The target was Aste57867_14969, a eukaryotic protein, of which this sequence may be one domain: MRQFHLLRNRYHCPTVNVEKLWSLVSEQTKTAAETSKDGKAPIIDVTKSGYFKVLGKGRLPAVPVIVKAKYFSQEAENKIKAVGGACLLTA

The starting binder was a 71-residue minibinder: SAAERDRIQIATAQLLVMTNMLLRRADDAEARALRREIERVLRGGLSRRALERMLARRERIARRIDAEEHQ

Predicted structure:
């Protein structure tokens, strides 16, 4: 007996919430960003961690961050901009 | 090249962060206008020339703000 199943990869869109963004980088990177005074913000490319879209659940620490993703929810974009960061779309 | 466009995109995003930091020091009309231009360029006008112009503009605004703070 065979089970029918969908090709999960065609519709697969892994997501990460803003509350988990900083867990994707090393503690050294996080500490350097918290103490930076020269306007250099770390780049968190969520696609390198296997995510496509950033969602807005949770609190984002008030430290500027540049986030690269394929998609952003409006809430995620608002929270990233509110901490002085930027949202970059990747191909 | 795709690598060059990526480097320009990242540098332009860093300039946005630097401009946001400048605005935390002083609510300045020219700096707000620059922020809007940087955001527009990130949406669809990336080029090395645009980045260079915006970098020079931010530098000029920062020097003026620094001078005003020390008067």
């Amino acid at each position: 007996m065979r089970q029918f199943h969908l090709l999960r990869n065609r519709y697969h869109c892994p997501t990460v919430n803003v509350e988990k963004l900083w867990s994707l980088v090393s503690e050294q990177t996080k500490t350097a960003a918290e103490t930076s005074k020269d306007g250099k913000a770390p780049i968190i490319d969520v696609t390198k961690s296997g995510y496509f879209k950033v969602l807005g659940k949770g609190r984002l620490p008030a430290v500027p961050v540049i986030v690269k993703a394929k998609y952003f929810s409006q809430e995620a974009e608002n929270k990233i901009k509110a901490v002085g960061g930027a949202c970059l779309l990747t191909a | 090249s795709a690598a060059e466009r990526d480097r320009i995109q990242i540098a332009t995003a860093q300039l946005l962060v630097m401009t946001n930091m400048l605005l935390r020091r002083a609510d300045d009309a020219e700096a707000r206008a620059l922020r809007r231009e940087i955001e527009r360029v990130l949406r669809g006008g990336l080029s090395r020339r645009a980045l260079e112009r915006m970098l020079a503009r931010r530098e000029r605004i920062a020097r003026r703000i620094d001078a005003e703070e020390h008067q």

The target's site combined strand residues (I43, I66, K68 and A86 to L89), loops (K37 to A41, P64, G84 and G85) and the helical K81. The binder's first helix lay across it, mixing nonpolar packing with hydrogen bonds to exposed backbone. All structures and binding effects described here were computed and would need confirming by experiment.

## Mutant 1: Q14R+L16Y

Relative to the starting design, Q14R+L16Y greatly weakened the predicted association. R14 kept the glutamine's hydrogen bond to the target's A41 backbone and its packing on I66, but traded contact with K40 for I43. Y16 pressed on target G85 and A86, which leucine had only grazed. The extra contact evidently did not help, perhaps because both side chains were too bulky.

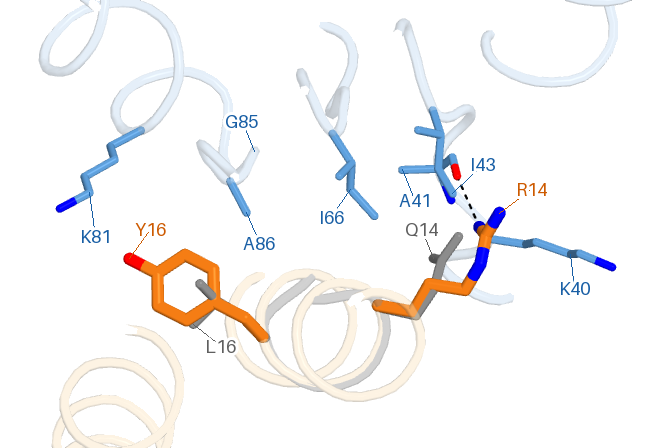
Q14R+L16Y near target K40, A41, I43, I66, G85 and A86, with old side chains gray, new ones orange and target residues blue. In every panel, a dashed line is a polar contact in that particular model; the description keeps to bonds found in a majority of the models.

## Mutant 2: I10N+M21R

Predicted binding improved with I10N+M21R. N10 still packed on target I43 and added a hydrogen bond to K68. Where M21 had simply rested on target G39, R21 hydrogen-bonded to the K37 and G39 backbone and packed on K37 and D38, although binder M18 lost its G39 contact. Both mutations supplied polar partners that plausibly suited these exposed groups, and the pair became the current lead.

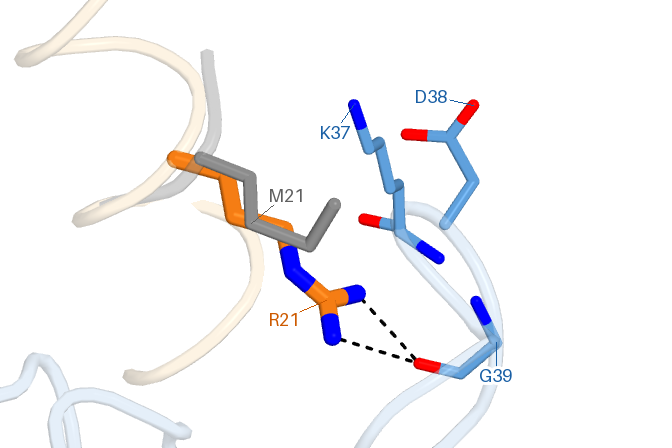
M21R beside target K37, D38 and G39.

## Mutant 3: Q14D+L16F

Q14D+L16F made a far poorer predicted binder than the current lead, with no reliable pose. Aspartate is shorter than glutamine and lacks its side-chain hydrogen-bond donor, so it may have failed to engage target A41. The larger ring at binder position 16 could also have contributed.

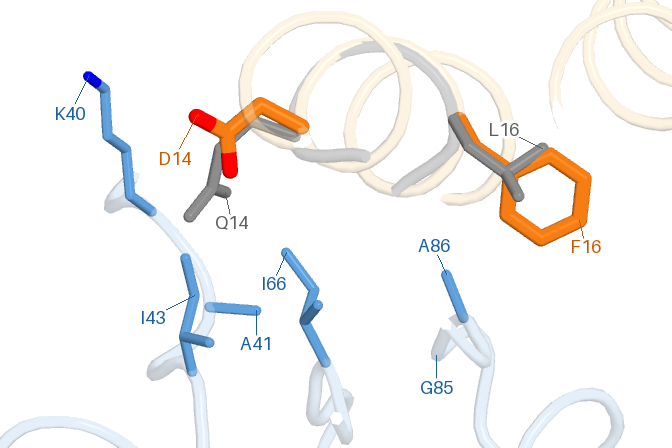
Q14D+L16F with target K40, A41, I43, I66, G85 and A86.

## Mutant 4: D6E+L46I

D6E+L46I seemed to leave predicted affinity where it was. E6 preserved the salt bridge to target K68, suggesting that either acid could reach it. Binder loop position 46 made no lasting target contact with either residue. The current lead stayed.

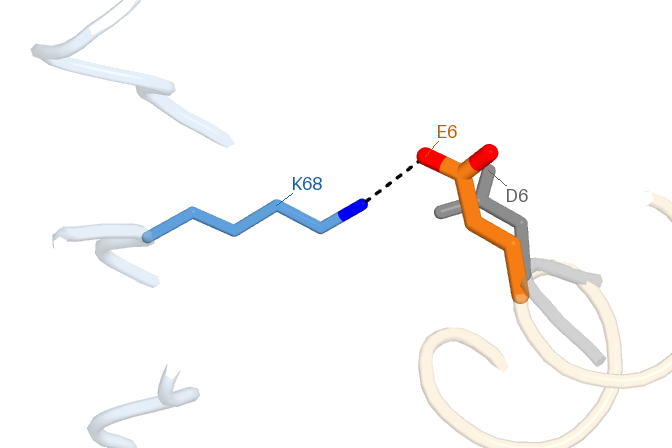
D6E beside target K68.

## Mutant 5: A3E+T12I

With A3E+T12I in place, modelled binding was about the same as for the current lead. Neither first-helix position touched the target consistently before or after, which probably explained the tolerance. Neither mutation was kept.

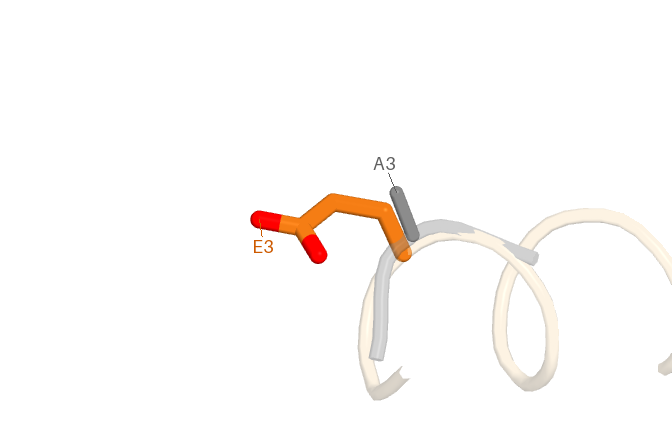
A3E, with no target residue close enough to draw.

## Mutant 6: R5D+A13G

R5D+A13G strengthened the predicted association. Binder position 5 stayed clear of the target. A13 had packed on target I66 and L88, whereas G13 only brushed them and A86, and binder V17 gained contact with G85. Glycine usually destabilizes helices, but removing a methyl group may have let this one settle closer. Both mutations joined the current lead.

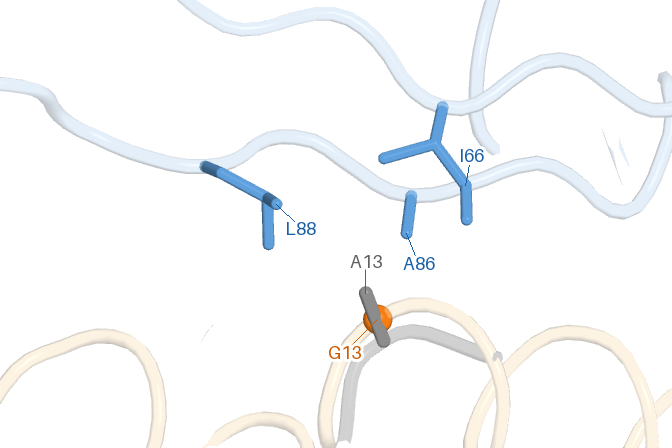
A13G facing target I66, A86 and L88.

## Mutant 7: L16F+L42M

Predicted binding worsened with L16F+L42M. F16 covered target G85 as well as A86, while M42, on the binder's second helix, retained leucine's packing on L88. Binder E39 also came near target E77, a potentially repulsive pairing of acids. The cause could not be assigned to one mutation.

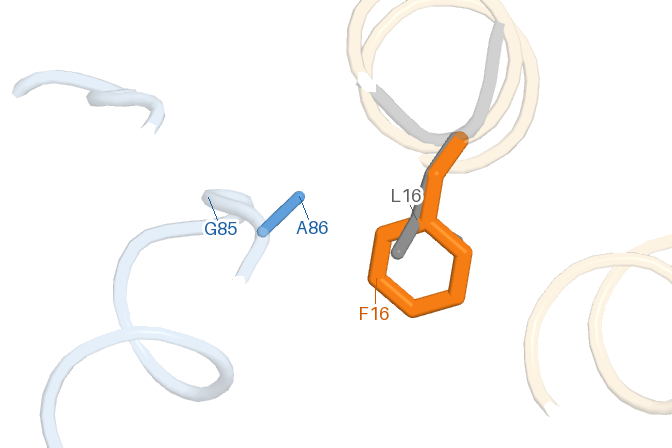
L16F beside target G85 and A86.

## Mutant 8: Q14M+L16F

Q14M+L16F produced a much poorer predicted binder that could not be placed confidently. Methionine resembles glutamine in length but cannot replace its hydrogen bond to the target's A41 backbone. Because L16F had allowed a pose in mutant 7, suspicion fell mainly on Q14M.

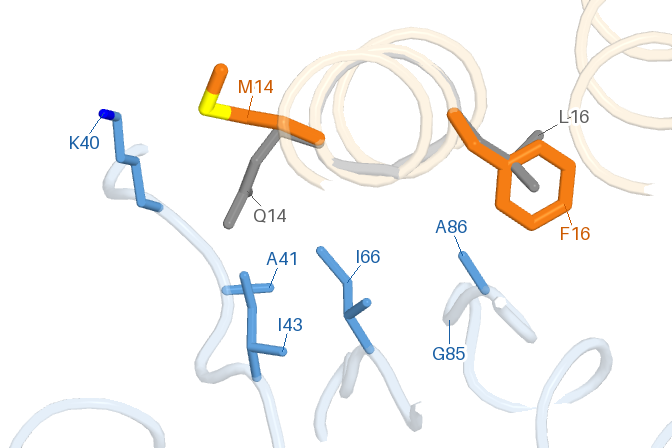
Q14M+L16F laid onto the earlier design's pose, near target K40, A41, I43, I66, G85 and A86.

## Mutant 9: G13A+R21M

Predicted affinity appeared far lower with G13A+R21M, which restored two starting residues. A13 packed on target I66 and L88 again. M21 rested on G39 but gave up arginine's backbone hydrogen bonds and D38 contact. The restored nonpolar packing apparently could not substitute for that grip on the loop.

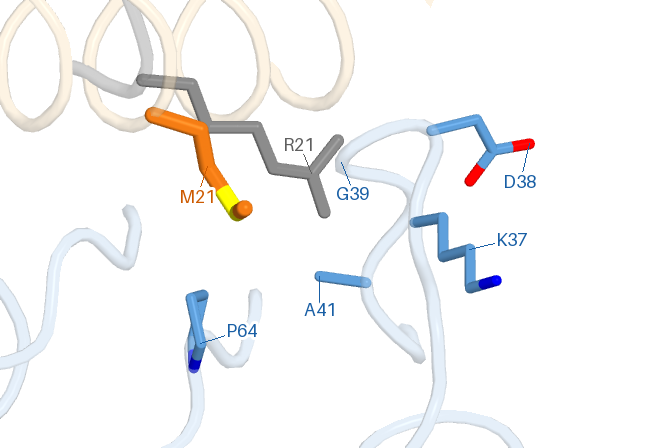
R21M near target K37, D38, G39, A41 and P64.

## Mutant 10: N10Q+E39L

With N10Q+E39L, computed binding was weaker than for the current lead. Q10 kept packing on target I43 but lost the K68 hydrogen bond, suggesting that the longer amide was poorly positioned. On the second helix, L39 packed on target K81, which glutamate had barely reached, but removed a negative charge near that lysine.

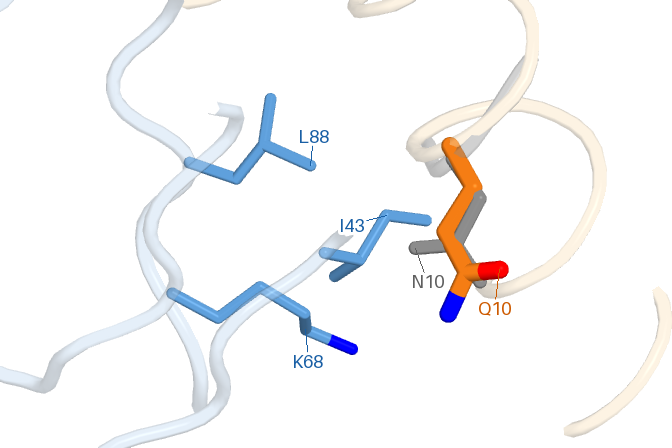
N10Q with target I43, K68 and L88.

## Mutant 11: L16I+L42A

L16I+L42A weakened the modelled association. I16 still packed on target A86, whereas A42 lost leucine's contact with L88. Losing that nonpolar packing was the visible explanation, although isoleucine's lower helix preference might also have mattered.

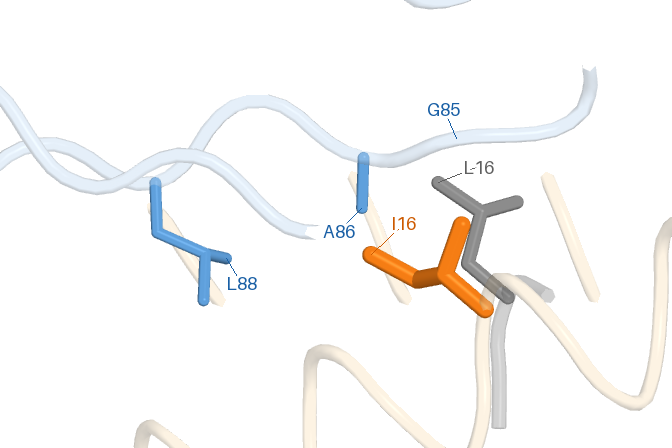
L16I near target G85, A86 and L88.

## Mutant 12: G13I+Q14M

Predicted binding worsened sharply with G13I+Q14M, and no dependable pose emerged. Isoleucine put a branched side chain where glycine had lain close to target I66, A86 and L88, while methionine removed the donor for the A41 backbone. Crowding and lost hydrogen bonding were both plausible causes.

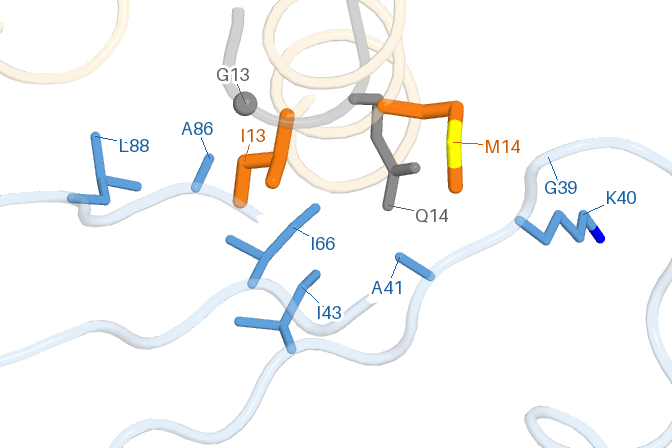
G13I+Q14M with target G39, K40, A41, I43, I66, A86 and L88.

## Mutant 13: T12I+G13A

T12I+G13A made a poorer predicted binder. Position 12 remained out of contact, while A13 regained packing on target I66 and L88 and binder L16 lost A86. Since T12I had been tolerated in mutant 5, the methyl group at position 13 was the likelier culprit. The larger drop in mutant 9 then suggested a separate contribution from R21.

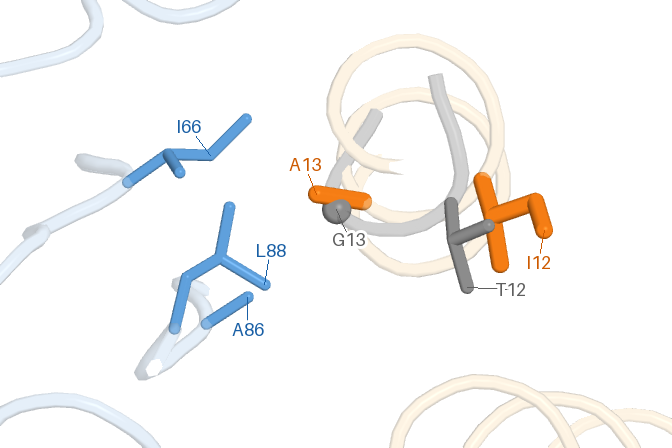
T12I+G13A near target I66, A86 and L88.

## Mutant 14: M18L+L42V

M18L+L42V seemed to leave predicted affinity lower. Neither residue at binder position 18 held a target contact. The shorter V42 only skimmed target C87 and L88, loosening the packing leucine had provided. Binder R43 gained a salt bridge to target E77 and contact with L89, but these did not compensate.

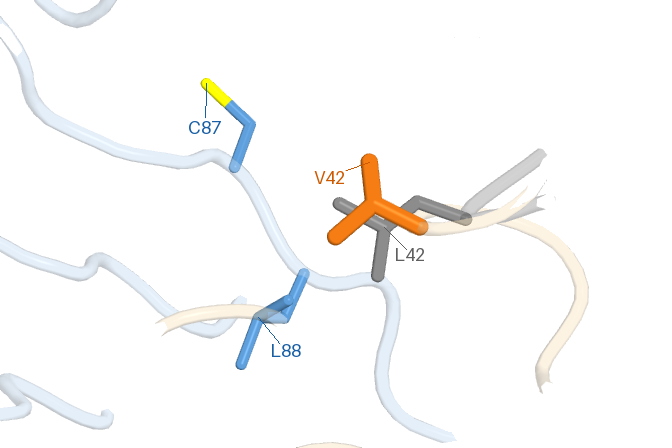
L42V beside target C87 and L88.

## Mutant 15: N10P+E39R

With N10P+E39R in place, predicted binding was far weaker than for the current lead. Proline, which disrupts helices, lost the hydrogen bond to target K68 and scarcely touched I43. Binder R39 packed on target K81, bringing two positive charges together. The salt bridge from binder D6 and the contact between R21 and target D38 also vanished, suggesting a widespread disturbance.

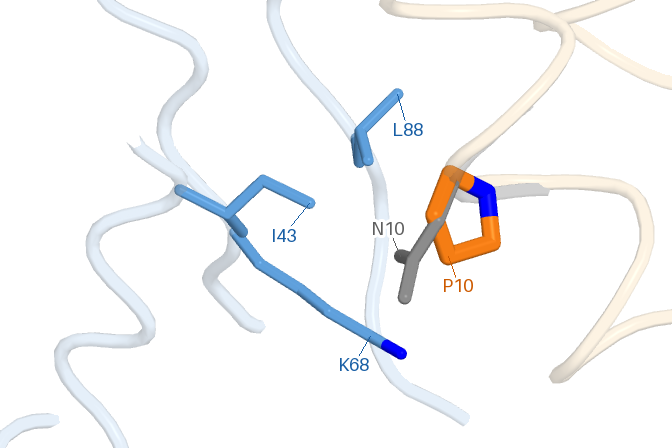
N10P with target I43, K68 and L88.

## Mutant 16: Q9I+V17F

Q9I+V17F greatly weakened the computed association. I9 lost glutamine's hydrogen bond to the target's L89 backbone and most of its L88 packing. F17 touched more of the target than valine had, adding K40, P64 and G84 while losing G85. However, binder N20 lost its hold on target G84, and R21 its bond to K37, as though the ring had wedged the helix away.

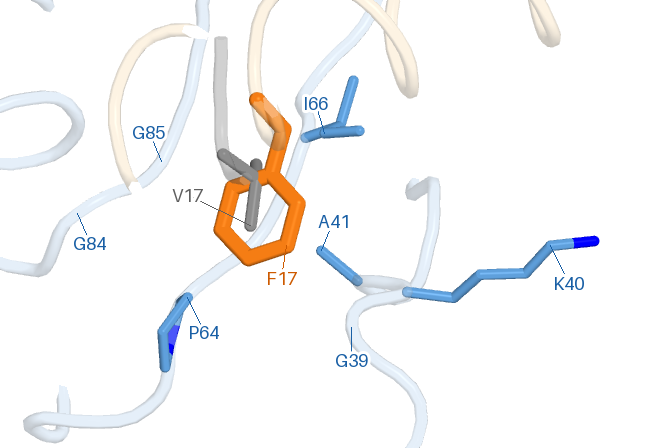
V17F among target G39, K40, A41, P64, I66, G84 and G85.

## Mutant 17: Q14Y+L42Y

Predicted binding worsened greatly with Q14Y+L42Y, leaving no trustworthy pose. Large rings replaced the glutamine that met target K40, A41 and I66 and the leucine that met L88. Either might have been too bulky, though there were no new contacts to test that idea against.

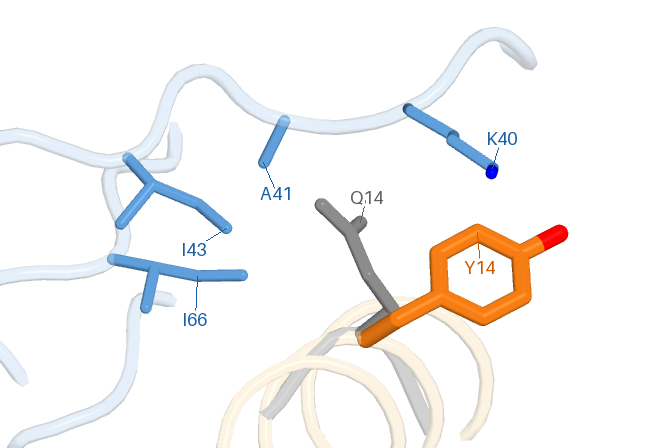
Q14Y laid onto the earlier design's pose, near target K40, A41, I43 and I66.

## Mutant 18: L16W+R21P

L16W+R21P gave a far poorer predicted binder. W16 spread beyond target A86 onto K81, G84 and G85, while binder N20 lost its G84 packing. P21 abandoned all of arginine's loop contacts and may have distorted the helix, so the tryptophan's own effect remained uncertain.

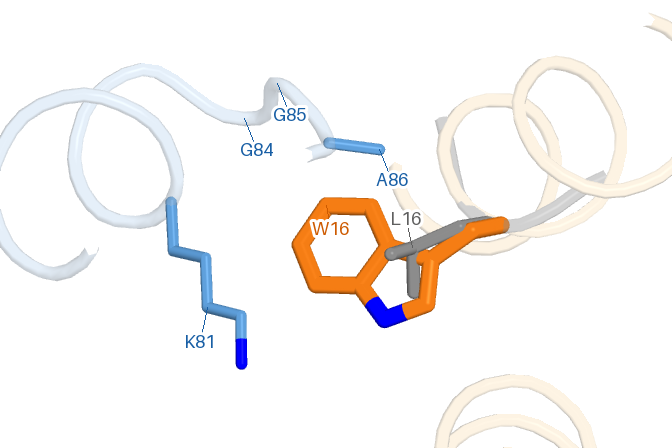
L16W against target K81, G84, G85 and A86.

## What the target wants

The best design was mutant 6, carrying R5D+I10N+A13G+M21R. It was predicted to bind far better than the starting design, with a confidently modelled interface.

Its sequence was: SAAEDDRIQNATGQLLVMTNRLLRRADDAEARALRREIERVLRGGLSRRALERMLARRERIARRIDAEEHQ

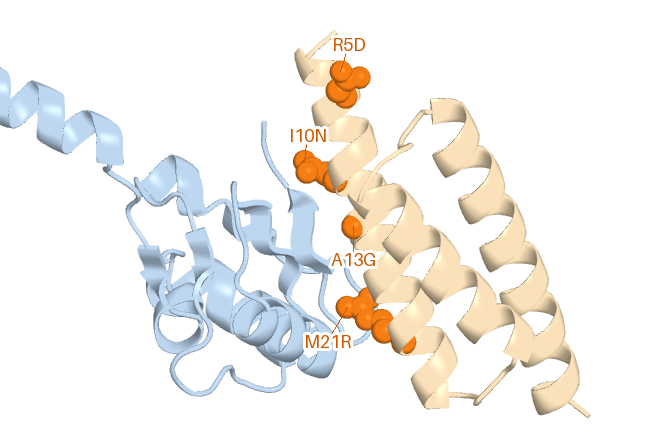
The final complex, with the target pale blue, the binder pale orange and side chains that differ from the start shown as orange spheres.

The predictions favored a close-lying first helix whose side chains hydrogen-bonded to the target's backbone: Q9 to L89, Q14 to A41, N20 to G84, and R21 to K37 and G39. Every mutant that replaced Q14 fared far worse, even when arginine retained the bond, so size and charge probably mattered too. Target K68 was well served by an acid at binder position 6 and asparagine at 10.

Between these polar anchors, the predictions favored modest side chains on the binder: glycine at 13 facing target I66 and L88, leucine at 16 on A86, valine at 17 on A41, I66 and G85, and leucine at 42 on L88. Because mutations came in pairs, these individual preferences remained inferences. The models argued against aromatic bulk at binder positions 14, 16 and 17, shorter side chains at 42, proline in the contacting helix and like charges near target E77 or K81. Extra contact was no advantage when the anchoring hydrogen bonds were lost.